Scientist: The target is an OTU domain-containing protein from Caerostris, possibly just one domain of it.

Its sequence is: MHVNLKSNSDVKRQTKNRRRRKKQLITKRQTRQTLPRGYNKFLHEAGGRFKIHSITGDGNCLFRAMAYFVLGKQIKHAFIRDQVVNYVCENWDRFKNFTSEEEMEAYEKRMSSASTYGGEAEIVAFSEVFGCKVNVFFKDSPGREPLVFGDSSTNCFVLYSGLNDYGHYDVLLPTSQKTWDLSHYKISIDSLRRRTKFRLRHVL

The starting 73-residue minibinder is: NEAEAAYNERYNALKLDKKEQKVFKKLQKAAKKLYKKYKGDDDDPDDPANVFLYMFLMFQALEVLVDYRKAQQ

This is the structural model for those sequences.
């Protein structure tokens, strides 16, 4: 089953605004942090297994979630995007049927652009480059089985929020986890090296 | 740290000649541009993610230099 993960920034802004709750019940102390109603329903249906780490709502959101998992910092999304695009291009024959472009160079130009929404091909590539299993849960279908990409024992959990082709990703953390933990991931240096070398050779 | 020590050891073992030093300077400049792109506006040089990105790019610059040297033979 194919999930279109493209997201409109205006829709994401509306989703963010819905996360706000009334604070007039607060007397003198900080209130309990509350989430928009759809998020709380998902967390309850998941049996309390997860808490949410919020991702900035822009066209980089998939890569921000990936950067959080790999590097602990969603701001490092440009590095992740470049590695994922490189991998798709290195394996173009396998990936081309899952992208909108007929030619690798058109894909590379489009997907290398900042704020371009990532989709299923990029999730698959991420799972292979960084050696993880990506579990995509759906905020709007909380009982639905997650889509799973990859077969590693190292799990990444993300929550997709959206009605159509335009959605948002947040990171799901196991409730027993208090801090981000880099030890869960392997980095394939060989997969990362070839396209980075190409970019550096350009200056010679 | 350990990555920096490994980088220095590898660089020193290469014994770059004068021509290669000029080539490597260009590679380092390009690698630092990529580092600035990848780190974003996170200016903490001691953050583990920034250290990883910087050292990864410096090692890649060395690998390109090695390939350049082989092509000159």
């Amino acid at each position: 089953m194919h999930v279109n993960l493209k997201s409109n920034s205006d829709v994401k802004r509306q989703t963010k605004n819905r996360r706000r709750r009334k604070k007039q019940l607060i007397t003198k102390r900080q209130t309990r942090q509350t989430l928009p109603r759809g998020y709380n329903k998902f967390l309850h249906e998941a049996g309390g297994r997860f808490k949410i780490h919020s991702i900035t709502g822009d066209g980089n959101c998939l890569f921000r979630a990936m950067a959080y998992f790999v590097l602990g910092k969603q701001i490092k999304h440009a590095f992740i995007r470049d590695q994922v695009v490189n991998y798709v291009c290195e394996n173009w024959d396998r990936f081309k049927n899952f992208t909108s472009e007929e030619e690798m160079e058109a894909y590379e130009k489009r997907m290398s652009s900042a704020s371009t929404y990532g989709g299923e091909a990029e999730i698959v590539a991420f799972s292979e480059v960084f050696g993880c299993k990506v579990n995509v849960f759906f905020k709007d279908s909380p009982g639905r089985e997650p889509l799973v990409f990859g077969d590693s024992s190292t799990n990444c959990f993300v929550l997709y929020s959206g009605l159509n082709d335009y959605g948002h990703y947040d990171v799901l953390l196991p409730t027993s986890q208090k801090t981000w933990d880099l030890s869960h991931y392997k980095i394939s240096i060989d997969s990362l090296r070839r396209r980075t070398k190409f970019r550096l050779r350009h200056v010679l | 740290n350990e990555a920096e020590a490994a980088y220095n050891e590898r660089y020193n073992a290469l014994k770059l000649d004068k021509k290669e030093q000029k080539v490597f300077k260009k590679l380092q400049k390009a690698a630092k541009k990529l580092y600035k792109k990848y780190k974003g506006d996170d200016d903490d040089p001691d953050d583990p993610a920034n250290v990883f990105l910087y050292m990864f790019l410096m090692f890649q610059a060395l690998e390109v230099l090695v390939d350049y040297r082989k092509a000159q033979q």

Where does it sit?

Colleague: Its second and third helices cover a hydrophobic surface that includes target L71, F79, L192 and L200, while the acidic loop between them faces target K73 and K76. All structures and effects on binding here come from computation rather than measurement.

Scientist: What does D43K do? Binder D43, in that loop, has no stable target partner.

Colleague: It is disfavored by the calculation. K43 finds no partner either, the binder shifts, and its D42 loses a salt bridge to target K76. A less acidic loop may suit the target's lysines less well.

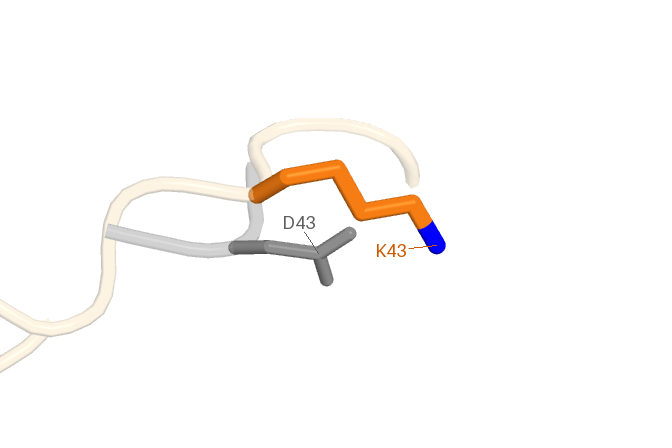
D43K, with the old side chain gray and the new orange; target residues, blue in close-ups, are too distant to appear here. Each close-up shows one of several predicted models, with close polar atoms joined by dashes; the text counts only contacts that most of the models share.

Scientist: And A31L/Y38D/Q60R? On helix 2, A31 grazes target L200, while Y38 lies against target A78 and F79 and hydrogen-bonds to D82. On helix 3, Q60 meets target R193 and T196.

Colleague: This design is expected to hurt greatly. No reliable binding arrangement emerges, so contacts cannot explain it. Placing aspartate beside target D82 could cause repulsion, but no mutation is isolated.

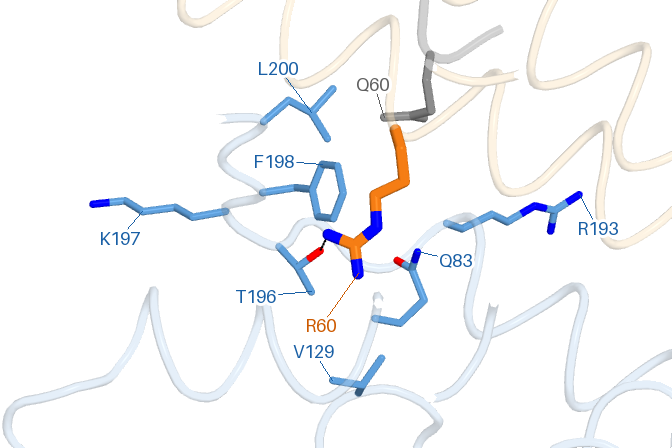
Q60R, with target residues including R193, T196 and K197.

Scientist: What about D47E/N50L/E63M? Loop residue D47 forms a salt bridge with target K73; on helix 3, N50 hydrogen-bonds to target K76 and E63 touches K197.

Colleague: It is computed to be unfavorable. All three keep their neighbors and M63 adds target R193, but the salt bridge and hydrogen bond disappear. The lysines probably prefer well-placed polar partners.

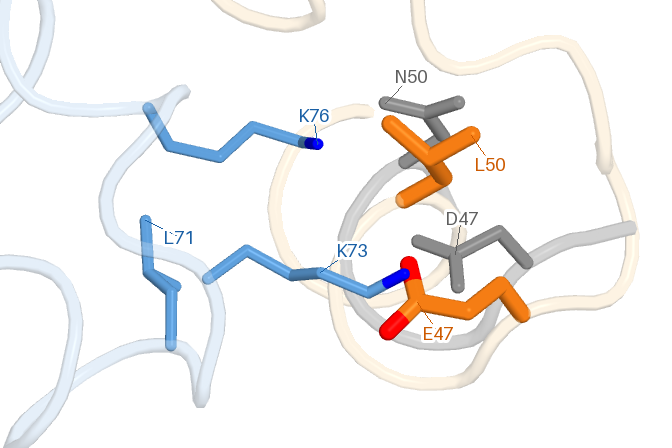
D47E and N50L beside target L71, K73 and K76.

Scientist: Suppose E63, resting against target K197, is only shortened, with E63D?

Colleague: Predicted binding is about the same. The binder shifts and D63 just brushes target R194 and R195, suggesting the original contact contributes little.

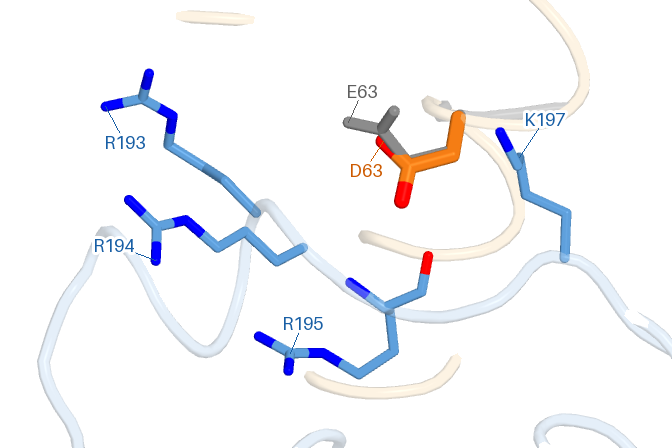
E63D with target R193, R194, R195 and K197.

Scientist: How does D47Y/L53E/F56M fare? D47 pairs with target K73. On helix 3, L53 touches target K76 and F79, and F56 touches F79, L192 and T196.

Colleague: The calculation disfavors it. E53 gains a salt bridge to target K76, Y47 touches K73 without one, and M56 meets F79, Q83, F130 and L192. Burying a charge beside target F79 may be costly, though any of the mutations could be responsible.

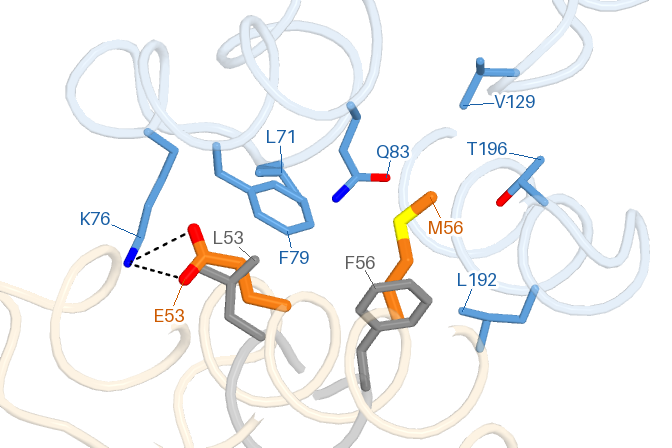
F56M and L53E, with target residues including K76, F79 and L192.

Scientist: And K39R? K39, on helix 2, makes a backbone hydrogen bond to target K76.

Colleague: The calculation is essentially indifferent. R39 keeps that bond, and likely substitutes easily because it is also long and positive.

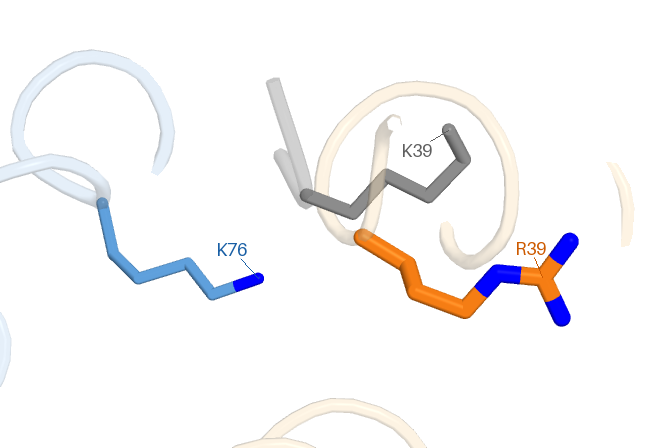
K39R beside target K76.

Scientist: What of A49Q, where helix 3 sits against target L71 and K76?

Colleague: That is expected to hurt. Q49 touches target L71 and K73, and salt bridges from binder K37 to D82 and binder D42 to K73 vanish. The larger side chain may crowd this corner.

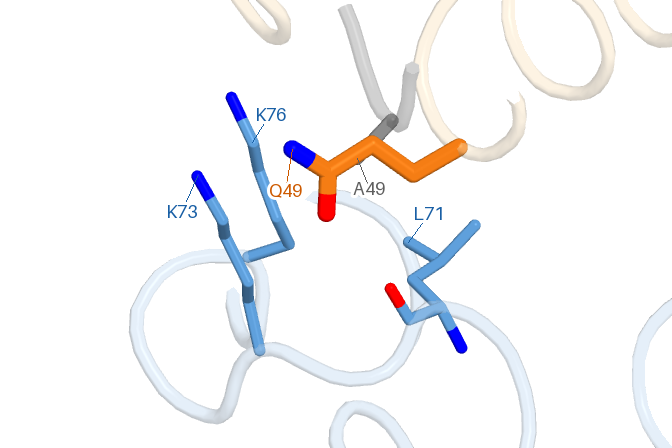
A49Q with target L71, K73 and K76.

Scientist: What does K39P do at the position whose backbone bonds to target K76?

Colleague: It is computed to be unfavorable. The bond survives, but binder D42 loses both its salt bridges. Proline's rigid backbone may reposition the adjoining loop.

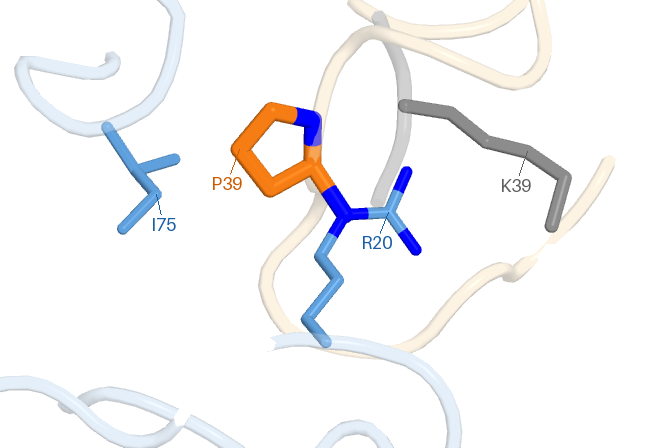
K39P with target R20 and I75.

Scientist: And D42L? That loop aspartate pairs with both target K73 and K76.

Colleague: It is disfavored by the calculation. Leucine touches both lysines but cannot form salt bridges, which suggests that charge matters here.

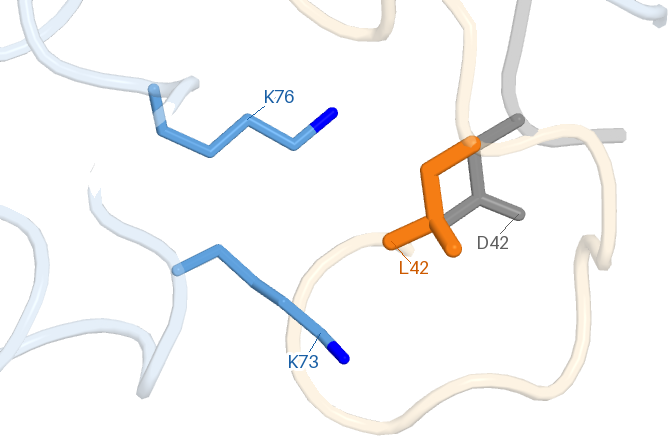
D42L beside target K73 and K76.

Scientist: Still on the starting design, what about K39R/L53I/E63D? K39 bonds to target K76, L53 contacts K76 and F79, and E63 contacts K197.

Colleague: This design is favored by the calculation and becomes the parent. The binder shifts: R39 keeps its bond, I53 adds target L71, and D63 has no lasting contact. Branched isoleucine may fit the hydrophobic patch better. The other two mutations are neutral individually, but L53I never appears alone, so the combination may matter.

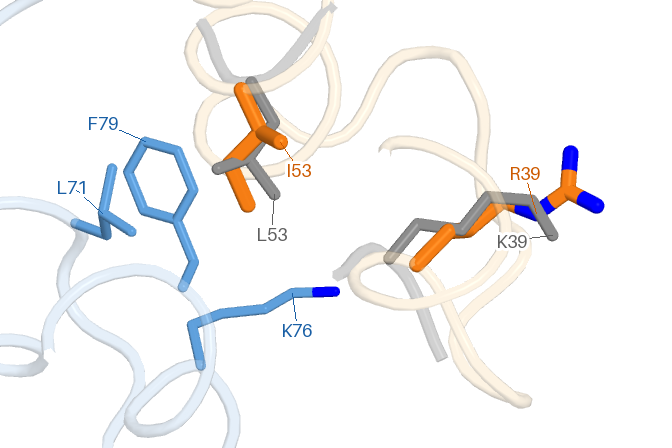
L53I and K39R with target L71, K76 and F79.

Scientist: In this parent, F59 on helix 3 touches target L192. What does F59I do?

Colleague: Little change is expected, and the parent stays. I59 loses that contact as the binder shifts, so it seems dispensable.

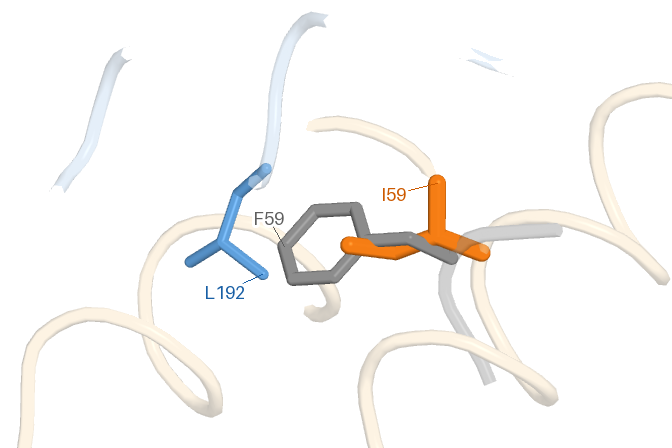
F59I near target L192.

Scientist: And R10Q/N50W/Q60D? R10, on helix 1, has no regular partner. N50 hydrogen-bonds to target K76, and Q60 now bonds to target Q83 and touches F198.

Colleague: It is computed to be roughly neutral and is not kept. Q10 skims target R193, W50 leans on K76, and D60 hydrogen-bonds to the backbone of R199 and L200. The shifted binder gains loop salt bridges but loses the one to target D82, so gains and losses may cancel.

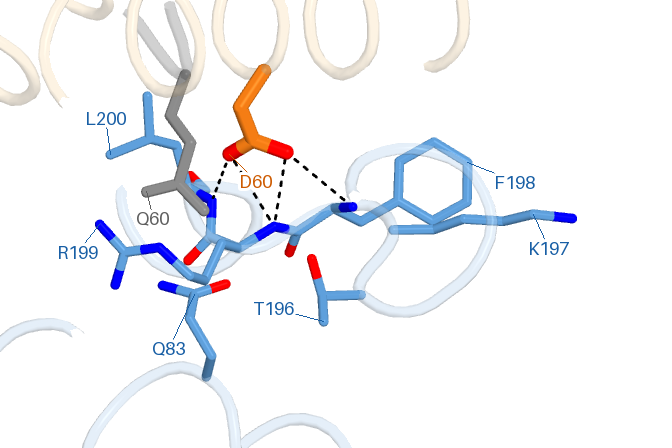
Q60D, with target residues including Q83, R199 and L200.

Scientist: What about E2R/E4Q/I53Y? On helix 1, E2 touches target I189 and E4 has no stable contact. I53 meets target L71, K76 and F79.

Colleague: The calculation strongly disfavors it. Neither R2 nor Q4 engages the target. Y53 keeps the same neighbors, but the binder moves and its F52 loses target L71 and F130. Tyrosine may be too bulky, although the charge changes could contribute.

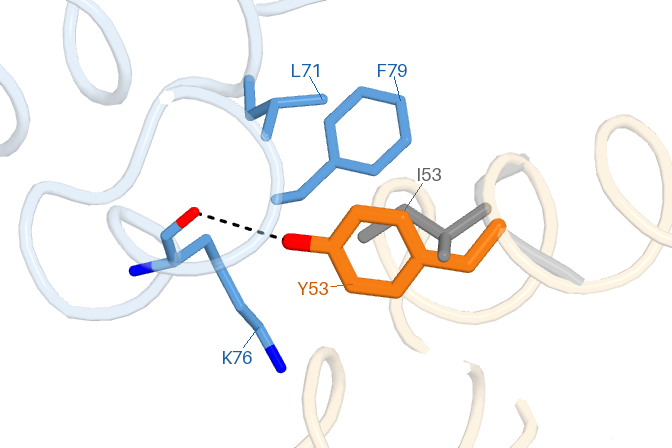
I53Y with target L71, K76 and F79.

Scientist: And M58Q? M58 is on helix 3, without a consistent target contact.

Colleague: It is expected to help, and this design becomes the parent. Q58 has no partner either, but the binder shifts: D42 gains contact with target K73 and a backbone hydrogen bond to K76, and V64 regains target K197. The effect seems indirect, and the contacts do not reveal its cause.

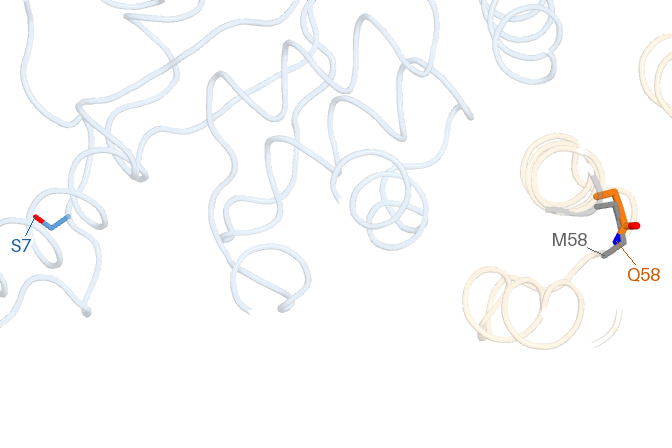
M58Q with target S7.

Scientist: What happens with R39D, given R39's backbone bond to target K76?

Colleague: It is computed to be unfavorable. The bond persists, while binder A49 loses touch with target K76. Since lysine and arginine fare alike and proline also suffers, a long, positive side chain may help position the acidic loop.

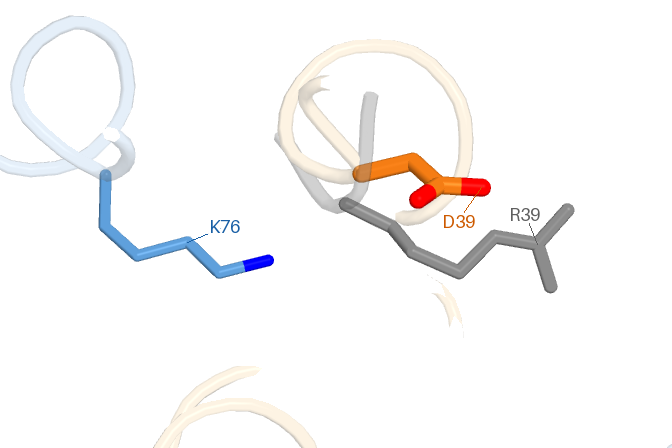
R39D beside target K76.

Scientist: And F52D? On helix 3, F52 nestles among target V70, L71, F79, F130 and L192.

Colleague: That mutation is expected to hurt. D52 only grazes target L71 and I189, and the binder shifts. A small, charged side chain presumably cannot replace a ring in this hydrophobic pocket.

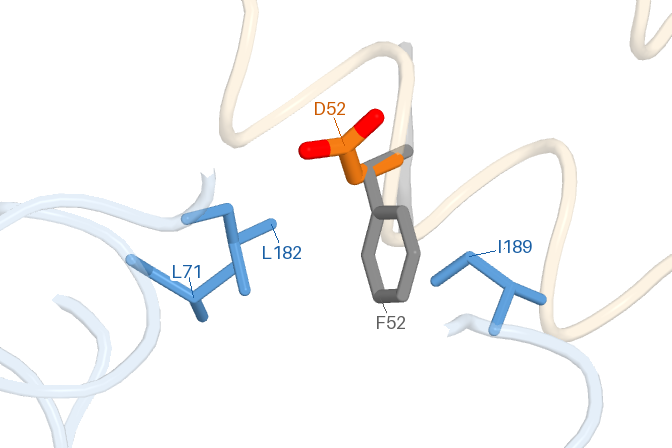
F52D with target L71, L182 and I189.

Scientist: What about Y38W? Y38 still contacts target A78 and F79 and hydrogen-bonds to D82.

Colleague: Predicted binding hardly changes, so the parent stays. Despite a shift, W38 preserves those interactions, probably because it too combines an aromatic surface with a hydrogen-bond donor.

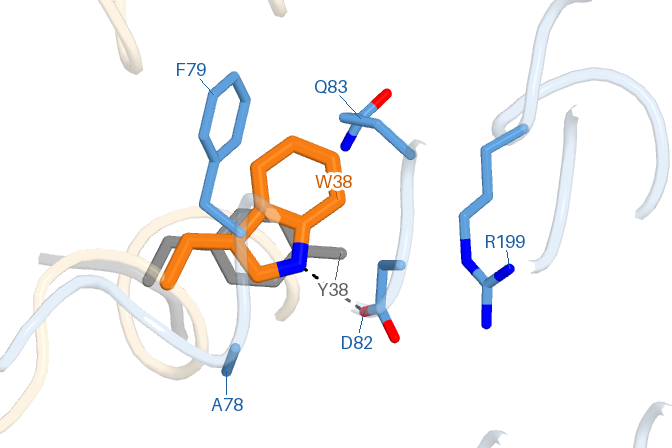
Y38W, with target residues including A78, F79 and D82.

Scientist: Which design is best overall?

Colleague: The one carrying K39R/L53I/M58Q/E63D. The calculation strongly favors it over the start, and its interface is confidently predicted.

Its sequence is: NEAEAAYNERYNALKLDKKEQKVFKKLQKAAKKLYKKYRGDDDDPDDPANVFIYMFLQFQALDVLVDYRKAQQ

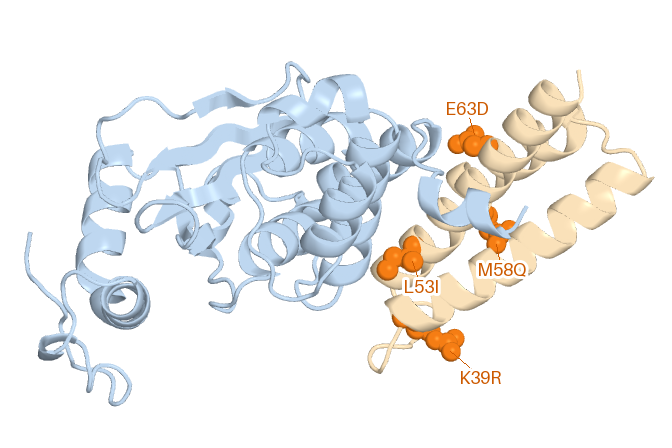
The final complex, with the target pale blue, the binder pale orange and side chains that differ from the start as orange spheres.

Scientist: So what does this target want from a binder?

Colleague: The predictions favor a hydrophobic center on helix 3, with F52, I53 and F56 covering target L71, F79, F130 and L192. Beside it, they favor small alanine at binder position 49 and an aromatic hydrogen-bond donor at 38, facing target D82. Target K73 and K76 are best met by binder D42 and, less certainly, D47 and N50. Lysine or arginine suits binder position 39 and glutamine suits 58, while 59 and 63 tolerate conservative changes.

They argue against removing D42's charge, making 43 positive, enlarging 49 to glutamine, putting aspartate at 52, or putting proline or aspartate at 39. Aspartate at 38 and glutamate or tyrosine at 53 also look risky, though that evidence comes only from combined mutations.